Nanobody mutations against a Myxococcota four helix bundle protein

Target, a four helix bundle protein from Myxococcota: MFGFRKLDVYKCAVQALPLAYGLADRADSEMKRQLKRAVLSISLNVAEGTGRRGDDQRQFYRIARGSALECAAVLDAIVALGDVEQEETSALEELLMRIVAMLTKMSAG

Starting nanobody, numbered sequentially along the chain: DVQLQASGGGSVQAGGSLRLSCVASQNLNDFHELGWYRQVPGSQRERVALIIGDLISIAGSVEGRFTISRDNAKNSIYLQMNNLKPEDSAVYYCRAQTKYLYWGQGTQVTVSS

In silico complex, binder last:
Amino acid sequence: MFGFRKLDVYKCAVQALPLAYGLADRADSEMKRQLKRAVLSISLNVAEGTGRRGDDQRQFYRIARGSALECAAVLDAIVALGDVEQEETSALEELLMRIVAMLTKMSAG
Amino acid sequence: DVQLQASGGGSVQAGGSLRLSCVASQNLNDFHELGWYRQVPGSQRERVALIIGDLISIAGSVEGRFTISRDNAKNSIYLQMNNLKPEDSAVYYCRAQTKYLYWGQGTQVTVSS
């Protein structure tokens, strides 16, 4: 088993995918592309980080954290544009907040 | 056309237990998120417990007292509520999400001091 599969942050990032893709399909084509790119980037950069060491590893975790923040920002845009209701984003936002918290700790130093 | 039917609410004294049930009109594997929210009059609905894929999320206020579970054969999710407190009194709603969000009708839980 790949070691990154044991990480809680990776599990959260993978579970964020179906929630994000479902909401993205209700948005215009640009918001859809932005949300799908950002949410996939979280799990990919976490996995990449586990193959790195030291400051290089922490930098990939910072990139993953940035992607999680980007997802939250795109969700705000999709809600502001009227494509989904705020309460429809709540489960995805819960996962994103957990991801950001974990990656903040993992990228410290 | 997803329908969710919640049941199991009632009145109980503090320290008691209740088990809520929610039956979905279709296979639970069709949903990306399943869970329970609650609402006190005048407040927004708040998360109680969610199943998101293989992950479980429990609100801190009920951690250690409430447990969420599912039975795929019965298309049902459950909320086991132990050591109930007056603060747990609320209308409890089950919800499920595909790309759209679905709510059940609420079931009242009343906890007497």

All structures and binding outcomes described here are computed predictions, not measurements.

1. L101N ranks worse than the starting design, which remains the baseline. In the binder's CDR3, L101 rests against target E87 and E88. Glutamate has a nonpolar stretch before its charged tip, which leucine may cover better than polar asparagine does. The candidate has no reliable predicted pose, so the contacts of N101 are unknown.

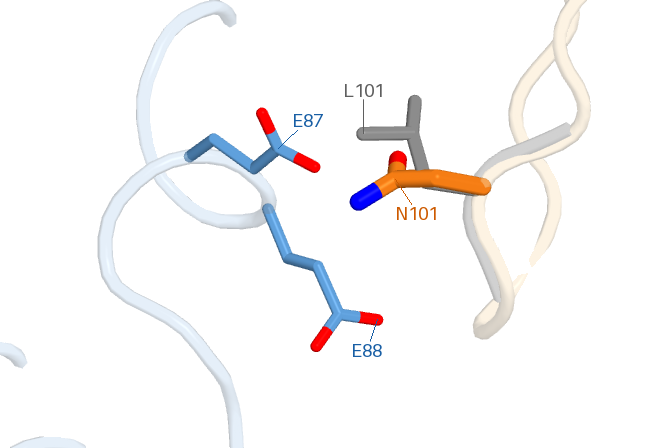
L101N laid onto the earlier design's pose, with the old side chain gray, the new one orange and target E87 and E88 blue. Throughout, dashed lines are the polar contacts of just the one model drawn; a bond that most other predictions lack is treated as absent in the text.

2. With R95K, predicted affinity decreases. R95, in CDR3, makes a hydrogen bond to target S90. Lysine keeps the positive charge but is shorter and offers fewer hydrogen-bonding directions, so charge alone seems insufficient here. The complex is too uncertain to show whether the bond survives, and arginine stays.

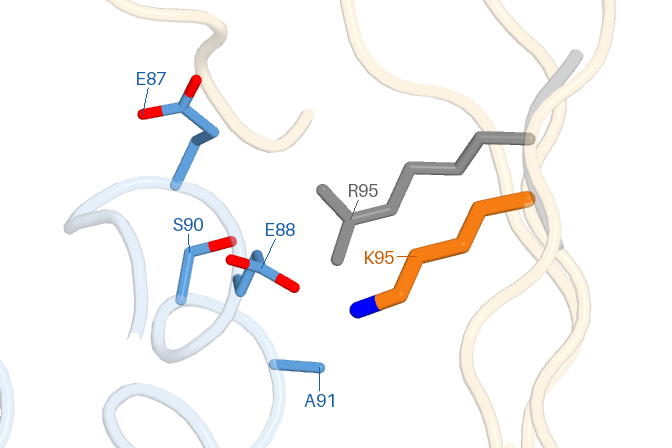
R95K with target E87, E88, S90 and A91.

3. I56N + S57E weakens the modelled interaction and is dropped. Both original CDR2 residues lie at the edge of the interface, I56 grazing target R98 and S57 grazing target E94 and R98. A glutamate here could meet either an opposite or a like charge, but the candidate cannot be placed reliably, and neither mutation can be singled out.

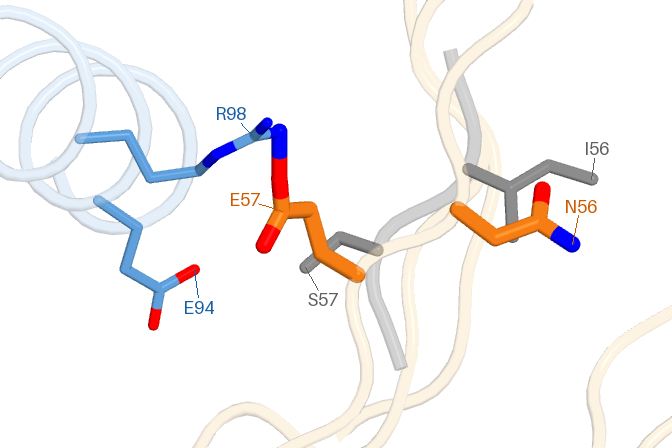
I56N + S57E with target E94 and R98.

4. D54T + I56E ranks worse, leaving the baseline unchanged. Binder D54 only brushes target Q15, as binder I56 does target R98. The pair moves a negative charge along CDR2 and removes a hydrophobic side chain. With no dependable pose for the candidate, these faint original contacts do not explain the loss.

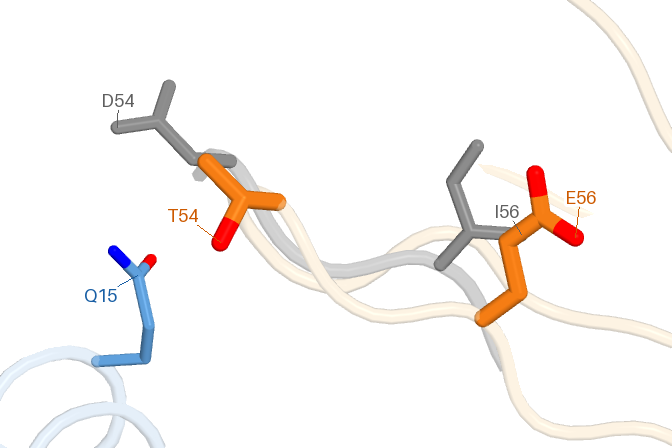
D54T + I56E with target Q15.

5. For L50M + L101R, the modelled interaction gets weaker, and neither mutation is kept. L50 in CDR2 sits against target A91, and binder L101 against target E87 and E88. Arginine might seem a natural partner for those glutamates, but the new pose is uncertain and gives no evidence of a salt bridge. Either mutation could be responsible.

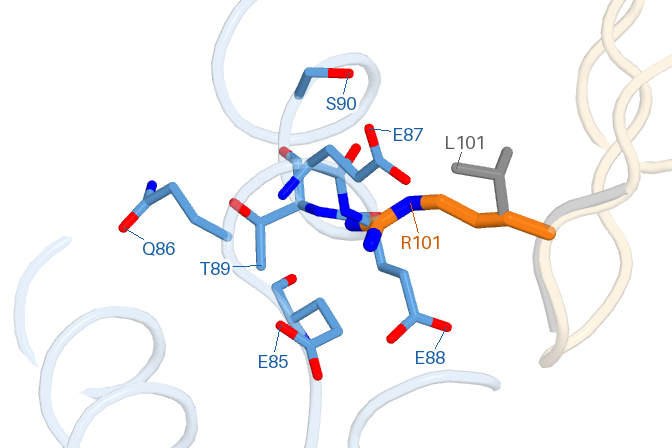
L101R laid onto the earlier design's pose, with target residues E85 through S90.

6. I52E lowers predicted affinity and is set aside. I52, in CDR2, makes a hydrophobic contact with target L95. Pressing a carboxylate against leucine would strip away its water without supplying a polar partner. That is a plausible cause, although the candidate's placement is too doubtful to confirm it.

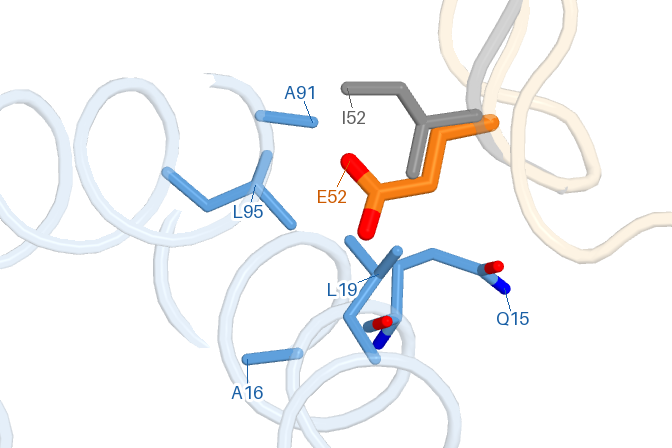
I52E laid onto the earlier design's pose, with target Q15, A16, L19, A91 and L95.

7. The K99T candidate ranks worse, so lysine stays. K99 in CDR3 lies against target G22 and R26, and its backbone forms a hydrogen bond to R26. Threonine could in principle keep a backbone bond, but its short, branched side chain probably covers less of this surface. No trustworthy pose is available to check.

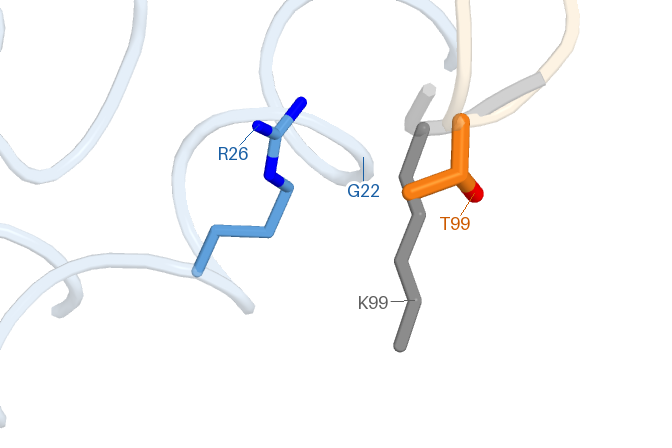
K99T with target G22 and R26.

8. With S57M + T98S, predicted affinity increases greatly, and the pair enters the baseline. Where binder S57 only grazed target E94 and R98, M57 packs against E94. Binder position 98 has no stable target contact before or after. Elsewhere, binder I52 shifts from target L95 to L19, binder Y37 loses its hydrogen bond to target S90, and binder K99 leaves target G22. The longer reach of methionine is the most visible explanation, but T98S may contribute through the shape of CDR3.

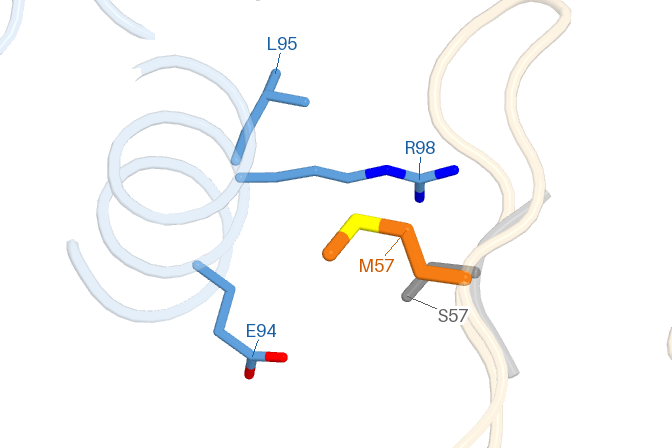
S57M with target E94, L95 and R98.

9. R95Y + L101G makes the modelled interaction much weaker and is not carried forward. The hydrogen bond from binder R95 to target S90 gives way to a glancing contact of Y95 with target E87 and E88. Binder G101 forms a backbone hydrogen bond to E88 but lacks leucine's packing on both glutamates. Binder I52 and M57 gain contacts with target L95 and R98, respectively, which apparently do not offset the combined CDR3 changes.

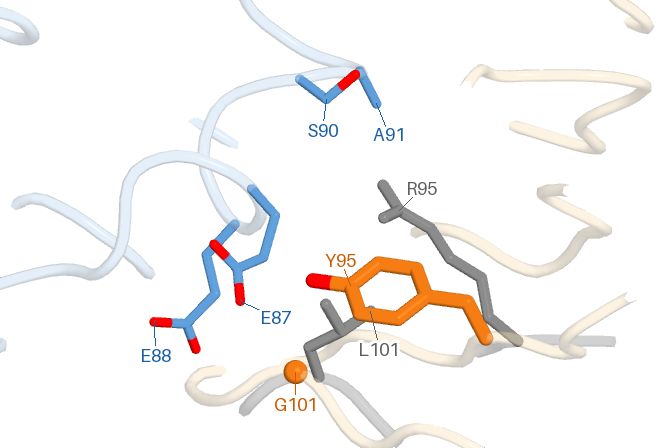
R95Y + L101G with target E87, E88, S90 and A91.

10. L50T ranks far better and joins S57M + T98S in the baseline. Binder L50 rested on target A91, whereas T50 has no persistent contact with the target. The gains appear elsewhere: binder M57 now packs against target R98, and binder K99 against target D25. The smaller side chain may let the surrounding loops settle more closely onto the helices, which would make the benefit indirect.

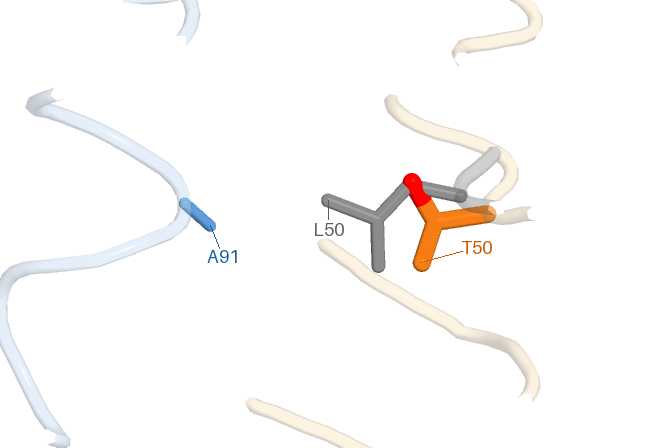
L50T with target A91.

11. Predicted affinity decreases sharply with G53Q, and glycine is retained. G53 in CDR2 scarcely reaches target Q15. The new glutamine packs against it, but binder M57 loses its contact with target R98. Added bulk, or the loss of glycine's backbone freedom, may shift the loop so that one contact comes at the expense of a more useful one.

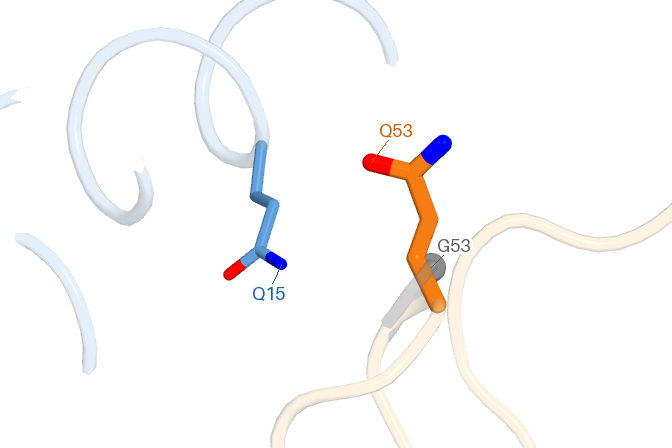
G53Q with target Q15.

12. I56T + M57E ranks far worse and is discarded. Binder T56 loses the light touch that I56 had on target R98. In the baseline, binder M57 spans target E94, L95 and R98, while E57 engages only R98, through packing and a salt bridge. The narrower coverage is a likely cost, though this pair alone cannot separate the two mutations.

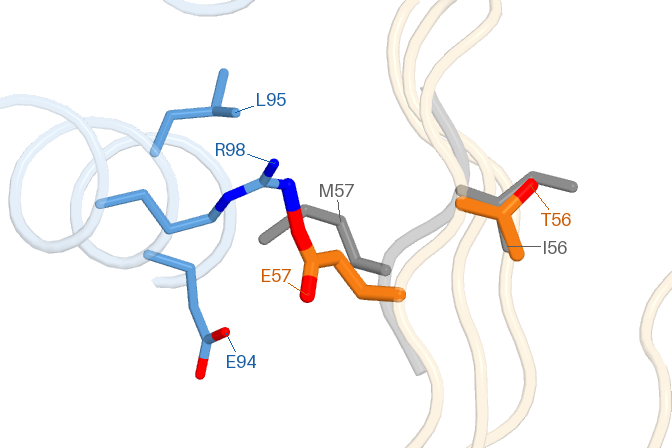
I56T + M57E with target E94, L95 and R98.

13. With M57E alone, the modelled interaction gets much weaker, so methionine stays. Binder E57 again forms a salt bridge with target R98, but the packing across target E94, L95 and R98 is gone. This mutation is therefore enough for a large loss without I56T. The patch seems to prefer a flexible nonpolar side chain lying over the leucine and the stems of its charged neighbours, and E94 may also repel an incoming glutamate.

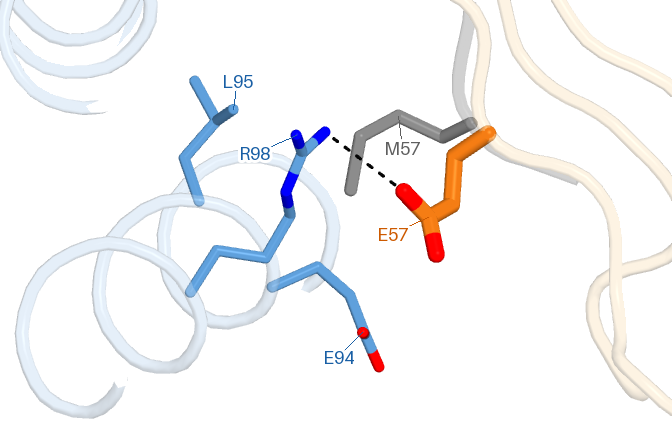
M57E with target E94, L95 and R98.

14. I52T brings a large decrease in predicted affinity and is not kept. In the current baseline, binder I52 touches both target L19 and L95. Threonine is similarly branched but smaller and more polar, and probably fills the space between these leucines poorly. This agrees with I52E, although here too the bound arrangement is unresolved.

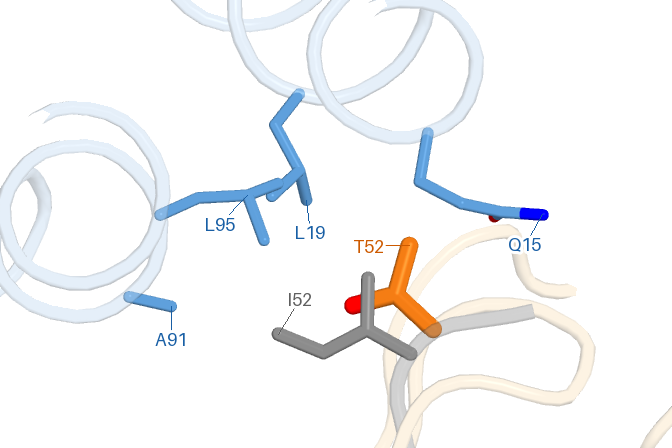
I52T with target Q15, L19, A91 and L95.

15. The E33D + L55M candidate ranks far worse, and the baseline holds. E33 in CDR1 lies against target A91, while L55 in CDR2 fits against target K11, C12 and Q15. Both mutations preserve chemical class, but aspartate shortens the reach and methionine removes a branch. Shape may matter at either site, and without a credible pose the loss cannot be assigned.

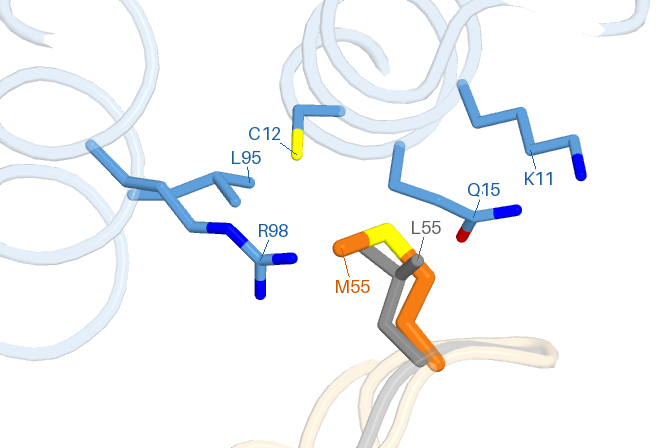
L55M with target K11, C12, Q15, L95 and R98.

16. Y100I weakens the modelled interaction, so tyrosine remains. Y100 in CDR3 packs against target R26, which I100 hardly reaches, and binder K99 also loses its packing there. K99 gains a salt bridge with target D25, and binder R95 a hydrogen bond to the backbone of target E87. These polar gains seem not to replace the coverage of R26, whose flat guanidinium group generally suits an aromatic ring.

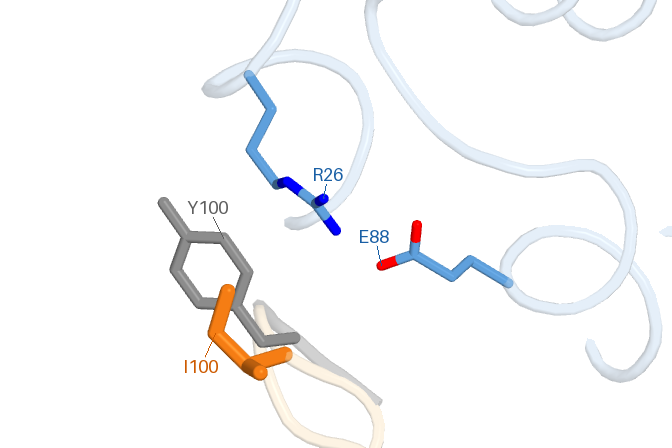
Y100I with target R26 and E88.

17. I52L leaves predicted affinity about unchanged, and the baseline keeps isoleucine. Binder L52 still contacts target L95 but exchanges target L19 for Q15. Set beside I52E and I52T, this suggests that the position needs a hydrophobic side chain of about this size and tolerates a change in branching.

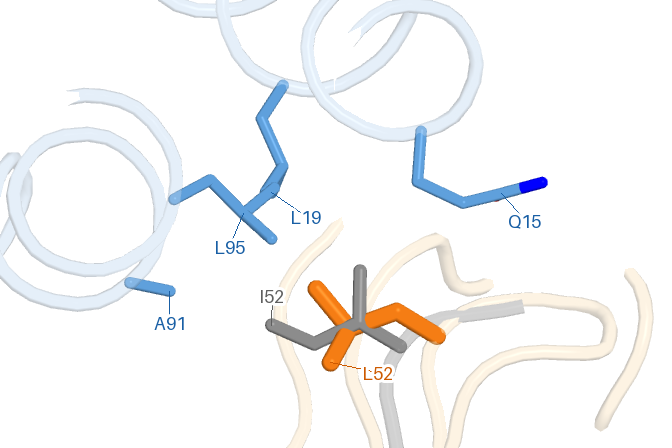
I52L with target Q15, L19, A91 and L95.

18. With H32Y + E33L, the modelled interaction gets far weaker, and both mutations are dropped. In CDR1, H32 rests on target P18 and L19, and E33 on target A91. Tyrosine may be too bulky for the histidine's place, or leucine may fit poorly where glutamate was. The candidate has no reliable placement that would distinguish these possibilities.

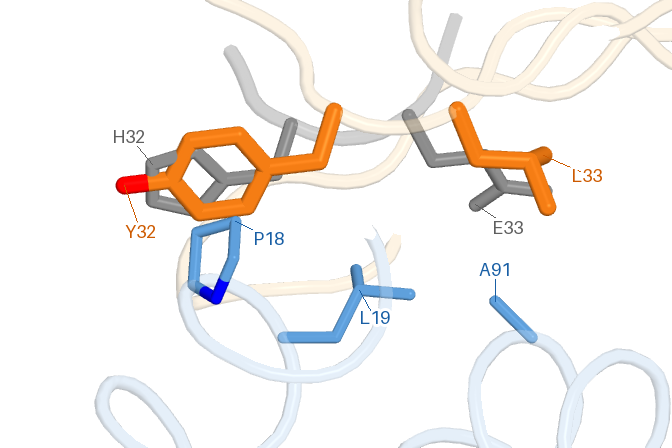
H32Y + E33L with target P18, L19 and A91.

19. L55M + L101F ranks far worse and is not adopted. It replaces the binder leucine against target K11, C12 and Q15 and the one against target E87 and E88. Both new residues are hydrophobic, so that property alone seems insufficient at one or both sites. Their contacts cannot be predicted with confidence, and neither mutation is tested on its own.

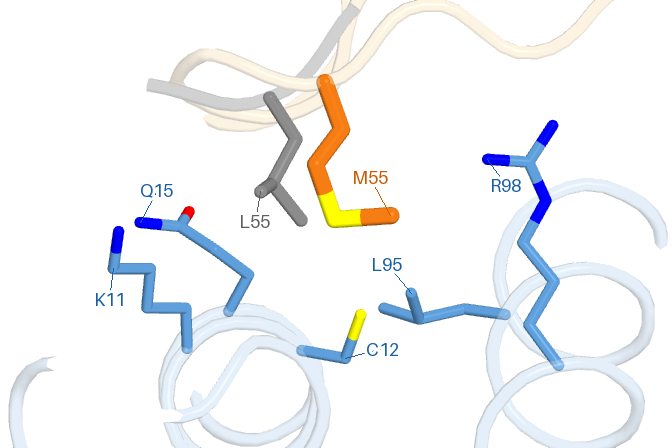
L55M with target K11, C12, Q15, L95 and R98.

The best design overall is candidate 10, which carries L50T + S57M + T98S. It ranks far better than the starting nanobody, and its interface is predicted with confidence.

Final sequence: DVQLQASGGGSVQAGGSLRLSCVASQNLNDFHELGWYRQVPGSQRERVATIIGDLIMIAGSVEGRFTISRDNAKNSIYLQMNNLKPEDSAVYYCRAQSKYLYWGQGTQVTVSS

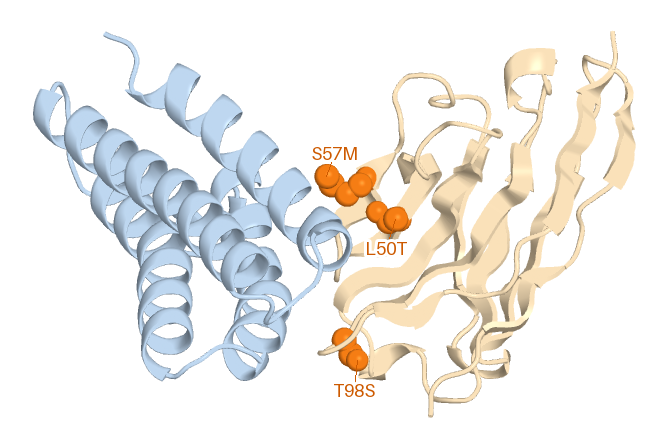
The final complex, with the target pale blue, the binder pale orange and the side chains that differ from the start shown as orange spheres.

Against this target, the predictions favor close side-chain packing along the helices, even over charged residues. In the binder's CDR2, that means isoleucine or leucine at 52 against target L95, and methionine at 57 across target E94, L95 and R98. Small residues are favored nearby, with threonine preferred to leucine at 50 and glycine to glutamine at 53. Binder L55 covers target K11, C12 and Q15, binder H32 covers target P18 and L19, and binder E33 meets target A91, though the case for keeping these three rests on paired mutations.

In CDR3, the predictions favor arginine at 95 for its hydrogen bond to target S90, a long lysine at 99 along target G22, D25 and R26, an aromatic ring at 100 against R26, and leucine at 101 over target E87 and E88. The final model also has polar links from binder positions that were never varied: a salt bridge from R47 to target E94, and hydrogen bonds from Q97 to the backbone of target E88 and from W103 to target E87.

The predictions disfavor polar or charged residues at binder position 52, shorter replacements at the tested CDR3 contacts, and mutations that gain a salt bridge or hydrogen bond by giving up broader packing, as M57E does.